# Side-chain replacements in a minibinder against a PemK/MazF toxin

The target is a bacterial PemK/MazF family toxin of a type II toxin-antitoxin system.

Target sequence: MNRGEVWWAQLPGLKGRRPVLLLTRTAVIGYRTSVTVAPLTRTIREIRSHVRLGANDGVPKESAVNLDDLQTIAKKRLVRHVTTLSRSRMQQVDEAIRFALALPPFQKDAP

Starting binder: MKEEIKKAIKIVEKMLDNINEAAFTLLEITATKGISPGVKEKLKKIIKTLDKIANTLEKILEKLKKL

Every structure and binding outcome here comes from a model that predicts and scores interfaces, not from measurement.

## 1. E58D

What happens when E58D shortens the binder's Glu58, which forms a salt bridge with target Arg17 and touches Val79?

The variant ranks worse than the starting design. Asp58 keeps the bridge but loses Val79, suggesting that reach matters here.

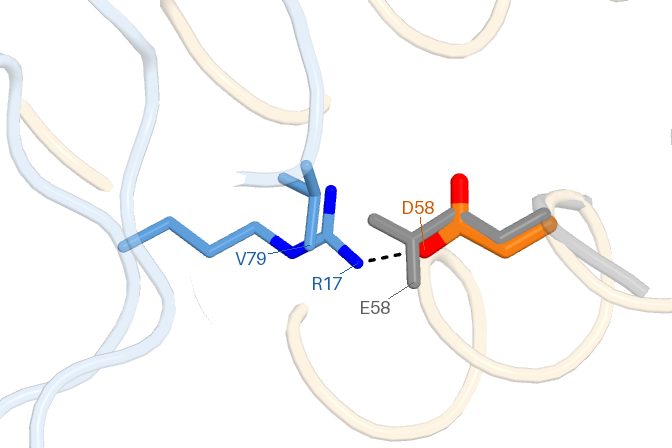
E58D near target Arg17 and Val79, with the old side chain gray, the new one orange and target residues blue. Dashes in these pictures mark polar contacts in a single prediction; the description keeps to bonds found in a majority of the models.

## 2. E13K and L16E

Binder Glu13 and Leu16 lie against target Arg80, Glu13 forming a salt bridge. What do E13K and L16E do?

The pair is inferior by the score. Both positions still touch Arg80, but that bridge disappears, as does binder Glu58's with target Arg17. Lost charge pairing may be responsible, though neither replacement is isolated.

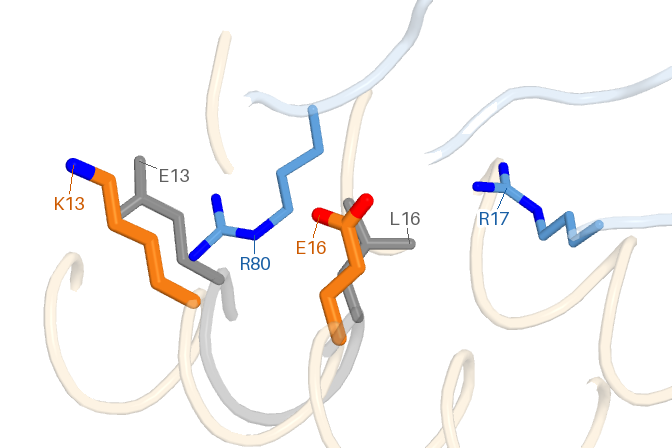
E13K and L16E with target Arg17 and Arg80.

## 3. D51E

How does D51E fare, lengthening the second-helix Asp51 that pairs with target Arg17?

It ranks better and becomes the best design so far. Glu51 gives up that salt bridge and meets target Gln10, while binder Asn20 settles against Arg17. The longer acid may fit this surface more comfortably.

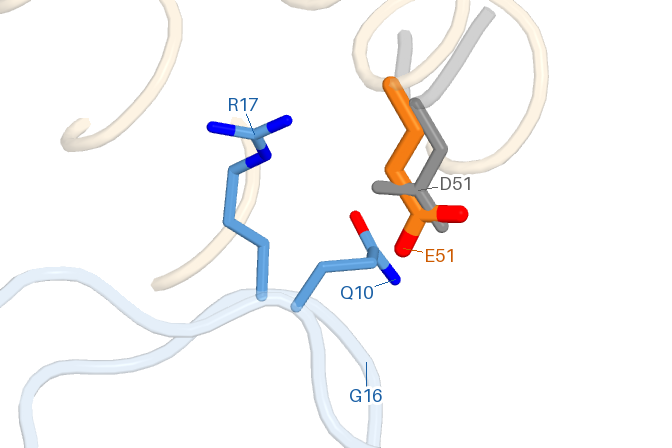
D51E with target Gln10, Gly16 and Arg17.

## 4. K2S and A54G

Binder Lys2 has no lasting target contact, while Ala54 rests on target Arg17. Do K2S and A54G matter?

The ranking is essentially unchanged, and neither is kept. Ser2 likewise finds no partner and Gly54 only grazes Arg17, so alanine's methyl group seems to contribute little.

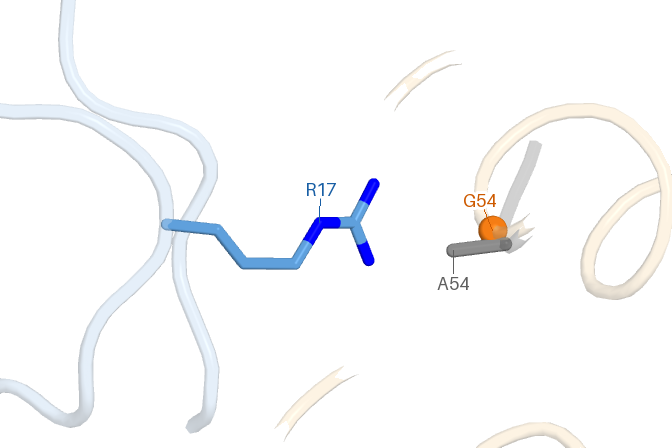
A54G beside target Arg17.

## 5. F24N

Phe24, on the binder's first helix, nestles among target Trp8, Arg18, Pro19, Thr41 and Arg42. What follows from F24N?

By the model, this variant is far less likely to bind, and it cannot be placed reliably. A small polar amide probably cannot replace the ring's broad nonpolar surface.

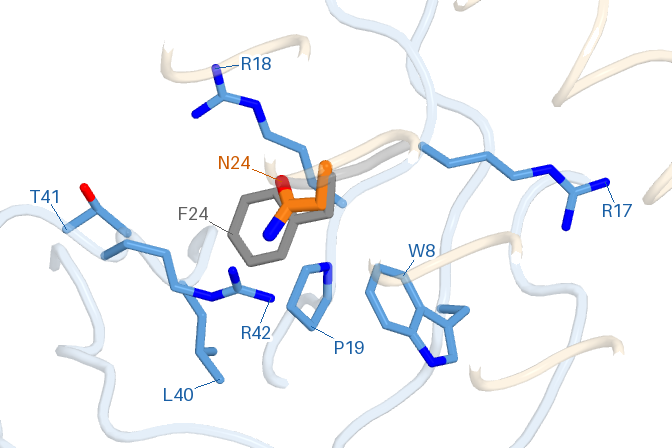
F24N among target Trp8, Arg18, Pro19, Thr41 and Arg42.

## 6. N20T

What about N20T, where binder Asn20 touches target Trp8 and hydrogen-bonds to Arg17?

It ranks far worse, leaving the binding geometry uncertain. Threonine branches near the backbone and reaches less far, so it may be unable to reproduce the amide's hydrogen bond.

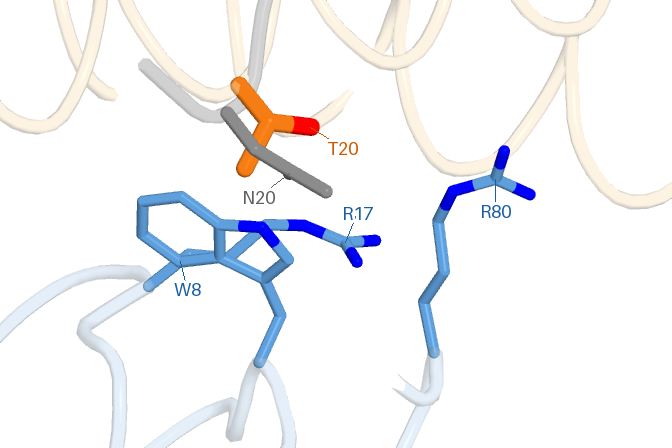
N20T with target Trp8, Arg17 and Arg80.

## 7. L16A

Binder Leu16 leans on target Arg80. What if L16A trims it?

The variant is superior by the score, so L16A joins D51E in the best design so far. Ala16 still touches Arg80, which now pairs with binder Glu58 instead of binder Asp17; Glu58 leaves target Arg17 and Val79. Removing bulk may let Arg80 turn toward the second helix.

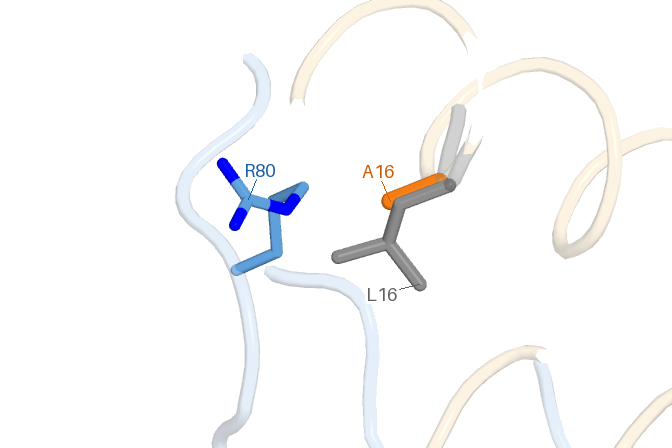
L16A beside target Arg80.

## 8. F24I

How does F24I affect the binder ring's site between target Trp8, Arg18, Pro19, Thr41 and Arg42?

Binding becomes less likely, by the model. Ile24 retains Trp8, Arg18 and Arg42 but misses Pro19 and Thr41. Hydrophobic character alone appears insufficient without phenylalanine's size and flat shape.

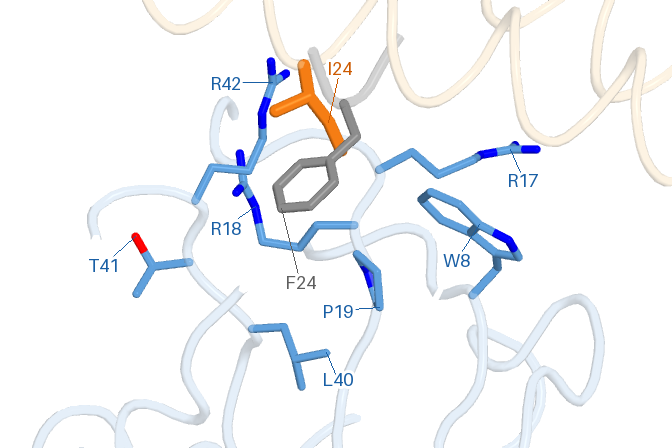
F24I among target Trp8, Arg18, Pro19, Thr41 and Arg42.

## 9. L27N

Binder Leu27 sits against Gly16 in a target loop. What does the polar replacement L27N bring?

It ranks about level with the best design so far, which stays unchanged. Asn27 hydrogen-bonds to the backbone of target Arg17, perhaps an even trade for leucine's packing.

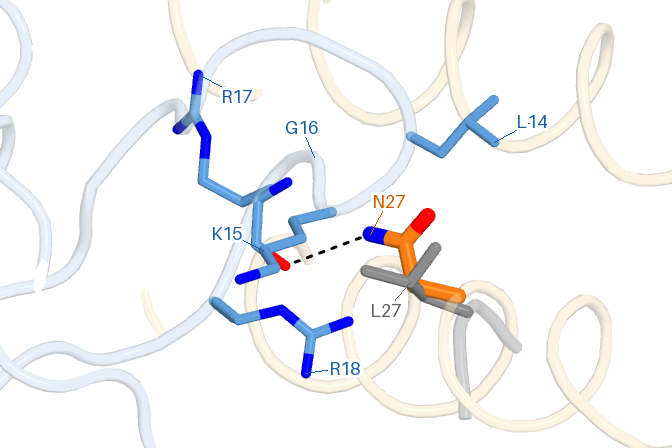
L27N beside target Lys15, Gly16 and Arg17.

## 10. T25W and E58Y

Binder Thr25 just brushes target Arg42, and Glu58 pairs with target Arg80. How do T25W and E58Y fare together?

They are far inferior by the score, and no dependable arrangement emerges. Tryptophan may crowd the target, and tyrosine removes a complementary charge, but their effects cannot be separated.

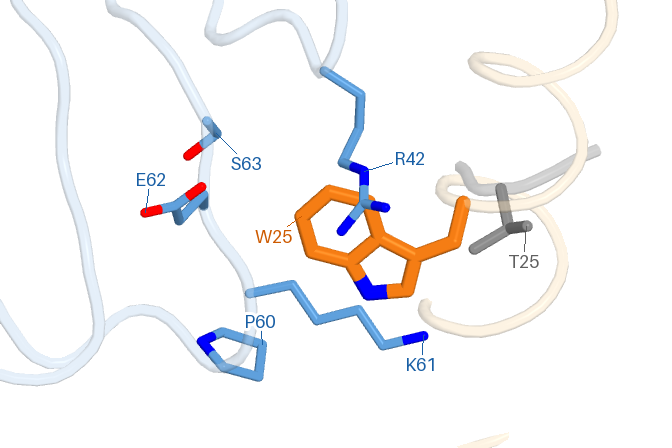
T25W near target Arg42, Pro60, Lys61 and Ser63.

## 11. N20Q

What if N20Q lengthens the binder amide that contacts target Trp8 and Arg17?

The variant ranks far worse. Gln20 keeps both contacts, including the Arg17 hydrogen bond, so these do not explain the drop. The extra carbon may disturb its surroundings, as binder Glu51 loses a hydrogen bond to target Gln10.

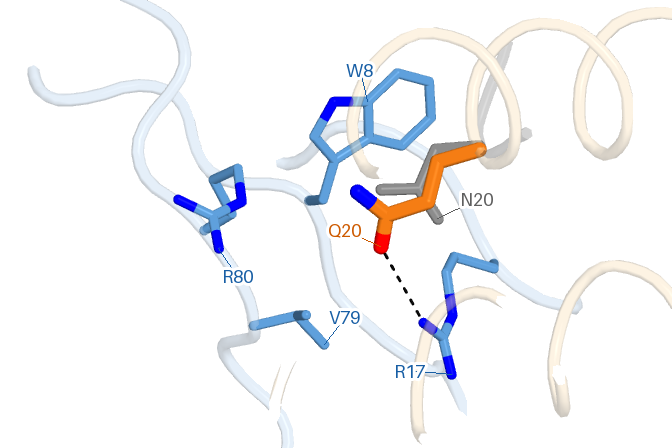
N20Q with target Trp8, Arg17, Val79 and Arg80.

## 12. E58R

E58R reverses the charge of binder Glu58, the partner of target Arg80. What results?

The model finds binding far less likely and settles on no trustworthy placement. Repulsion from target Arg17 and Arg80 is a plausible cause.

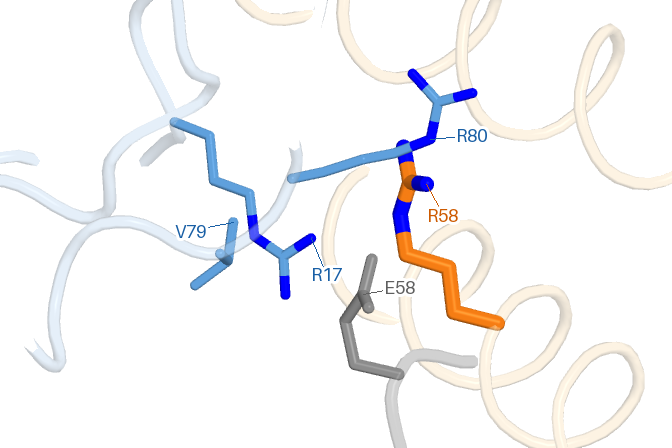
E58R with target Arg17, Val79 and Arg80.

## 13. A54Y

What does A54Y do where the binder's small Ala54 meets target Arg17?

It ranks worse. Tyr54 reaches target Val79 as well, but binder Glu51 stops packing against Arg17, and binder Glu28 loses its hydrogen bond to target Thr41. The ring may gain its contact by displacing others.

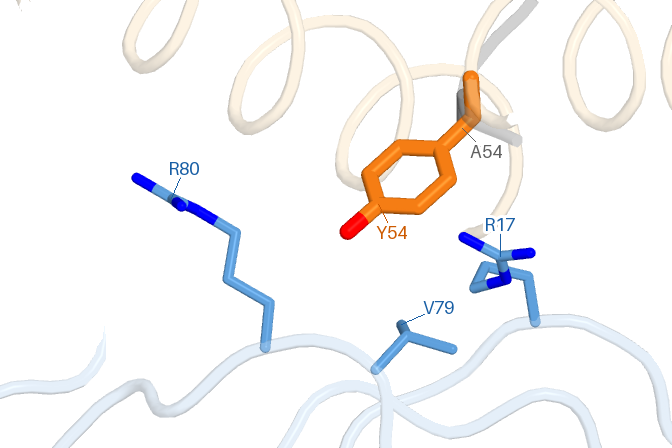
A54Y with target Arg17, Val79 and Arg80.

## 14. E58D with Ala16 and Glu51

Now that binder Glu58 pairs with target Arg80, how does E58D compare?

Again it is inferior by the score. Asp58 bridges to target Arg17 instead, and binder Glu51 loses its packing there. Aspartate seems too short to reach Arg80 from this position.

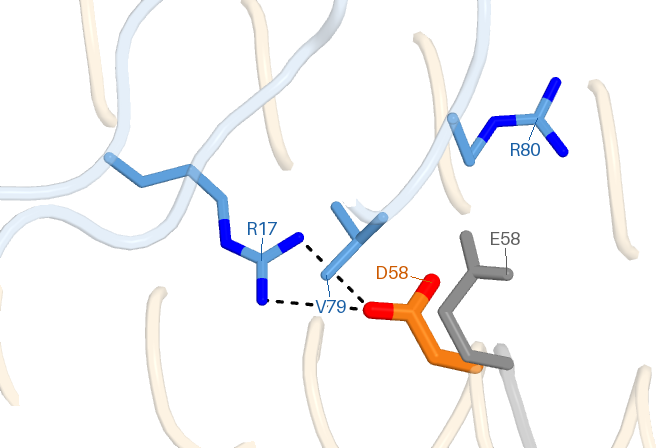
E58D with target Arg17, Val79 and Arg80.

## 15. F24W and E51D

Binder Phe24 fills the site around target Trp8 and Pro19, while Glu51 hydrogen-bonds to target Gln10 and the Arg17 backbone. What comes of F24W with E51D?

This variant is less likely to bind, by the model. Trp24 adds target Leu40 and Asp51 pairs with Arg17, but binder Glu21 and Glu28 lose bonds to target Arg42 and Thr41, respectively. The larger ring, the reversal of D51E or both could be responsible.

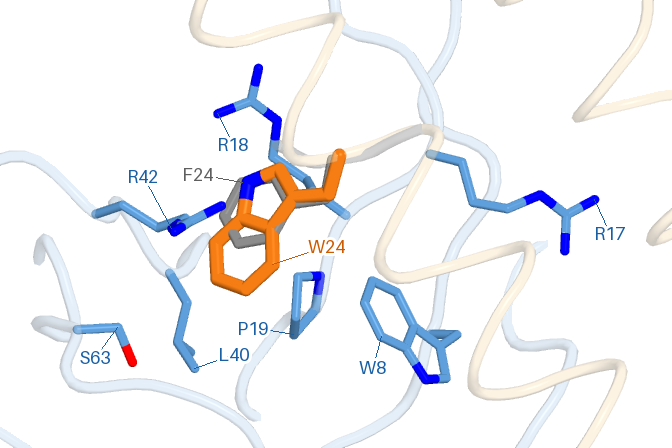
F24W among target Trp8, Arg18, Pro19, Leu40 and Arg42.

## 16. T25D and L27N

Binder Thr25 scarcely reaches target Arg42, and Leu27 touches target Gly16. What happens with T25D and L27N?

The variant ranks better, and both replacements are kept. Asp25 forms salt bridges with target Arg42 and Lys61, while Asn27 hydrogen-bonds to the target backbone at Lys15 and Arg17. Since L27N alone makes little difference, the new acid probably drives the gain, possibly with help from Asn27.

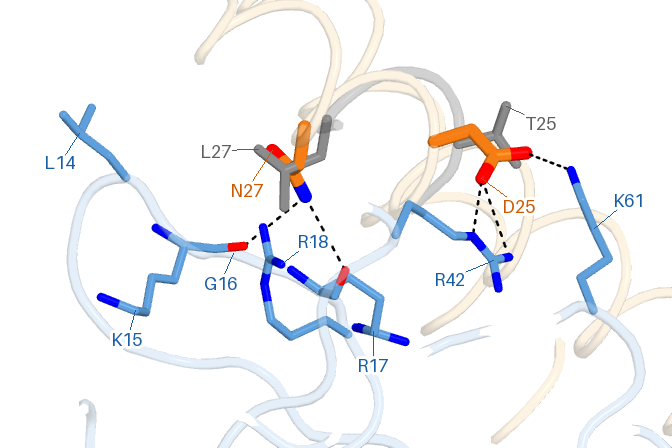
T25D and L27N with target Lys15, Arg17, Arg42 and Lys61.

## What does this target want from a binder?

The best design overall carries L16A, T25D, L27N and D51E, and ranks far better than the start.

Final binder: MKEEIKKAIKIVEKMADNINEAAFDLNEITATKGISPGVKEKLKKIIKTLEKIANTLEKILEKLKKL

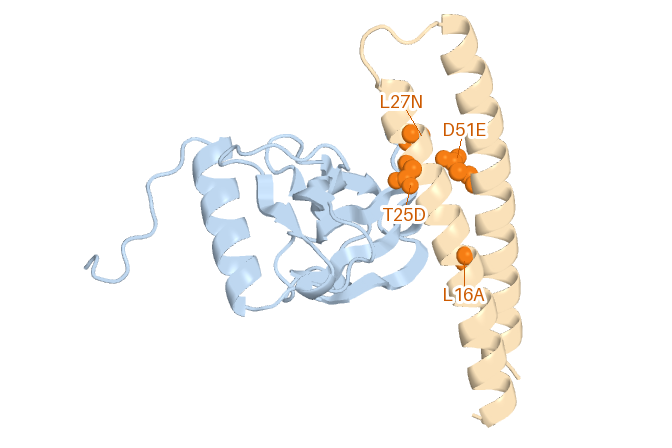
The final complex, with the target pale blue, the binder pale orange and the replaced side chains as orange spheres.

The predictions favor an interface centered on binder Phe24, a flat ring against target Trp8 and Pro19, and binder Asn20, a short amide bonded to target Arg17. Around them, acids meet the target's positive charges: binder Asp17 and Glu58 face Arg80, Glu21 and Asp25 face Arg42, Asp25 also reaches Lys61, and Glu28 faces Arg18.

On the binder, the model prefers glutamate to aspartate at 51 and 58, prefers alanine to leucine at 16, and accepts leucine or asparagine at 27. It disfavors threonine or glutamine at 20, losing the ring at 24, a bulky tyrosine at 54 and a positive charge at 58.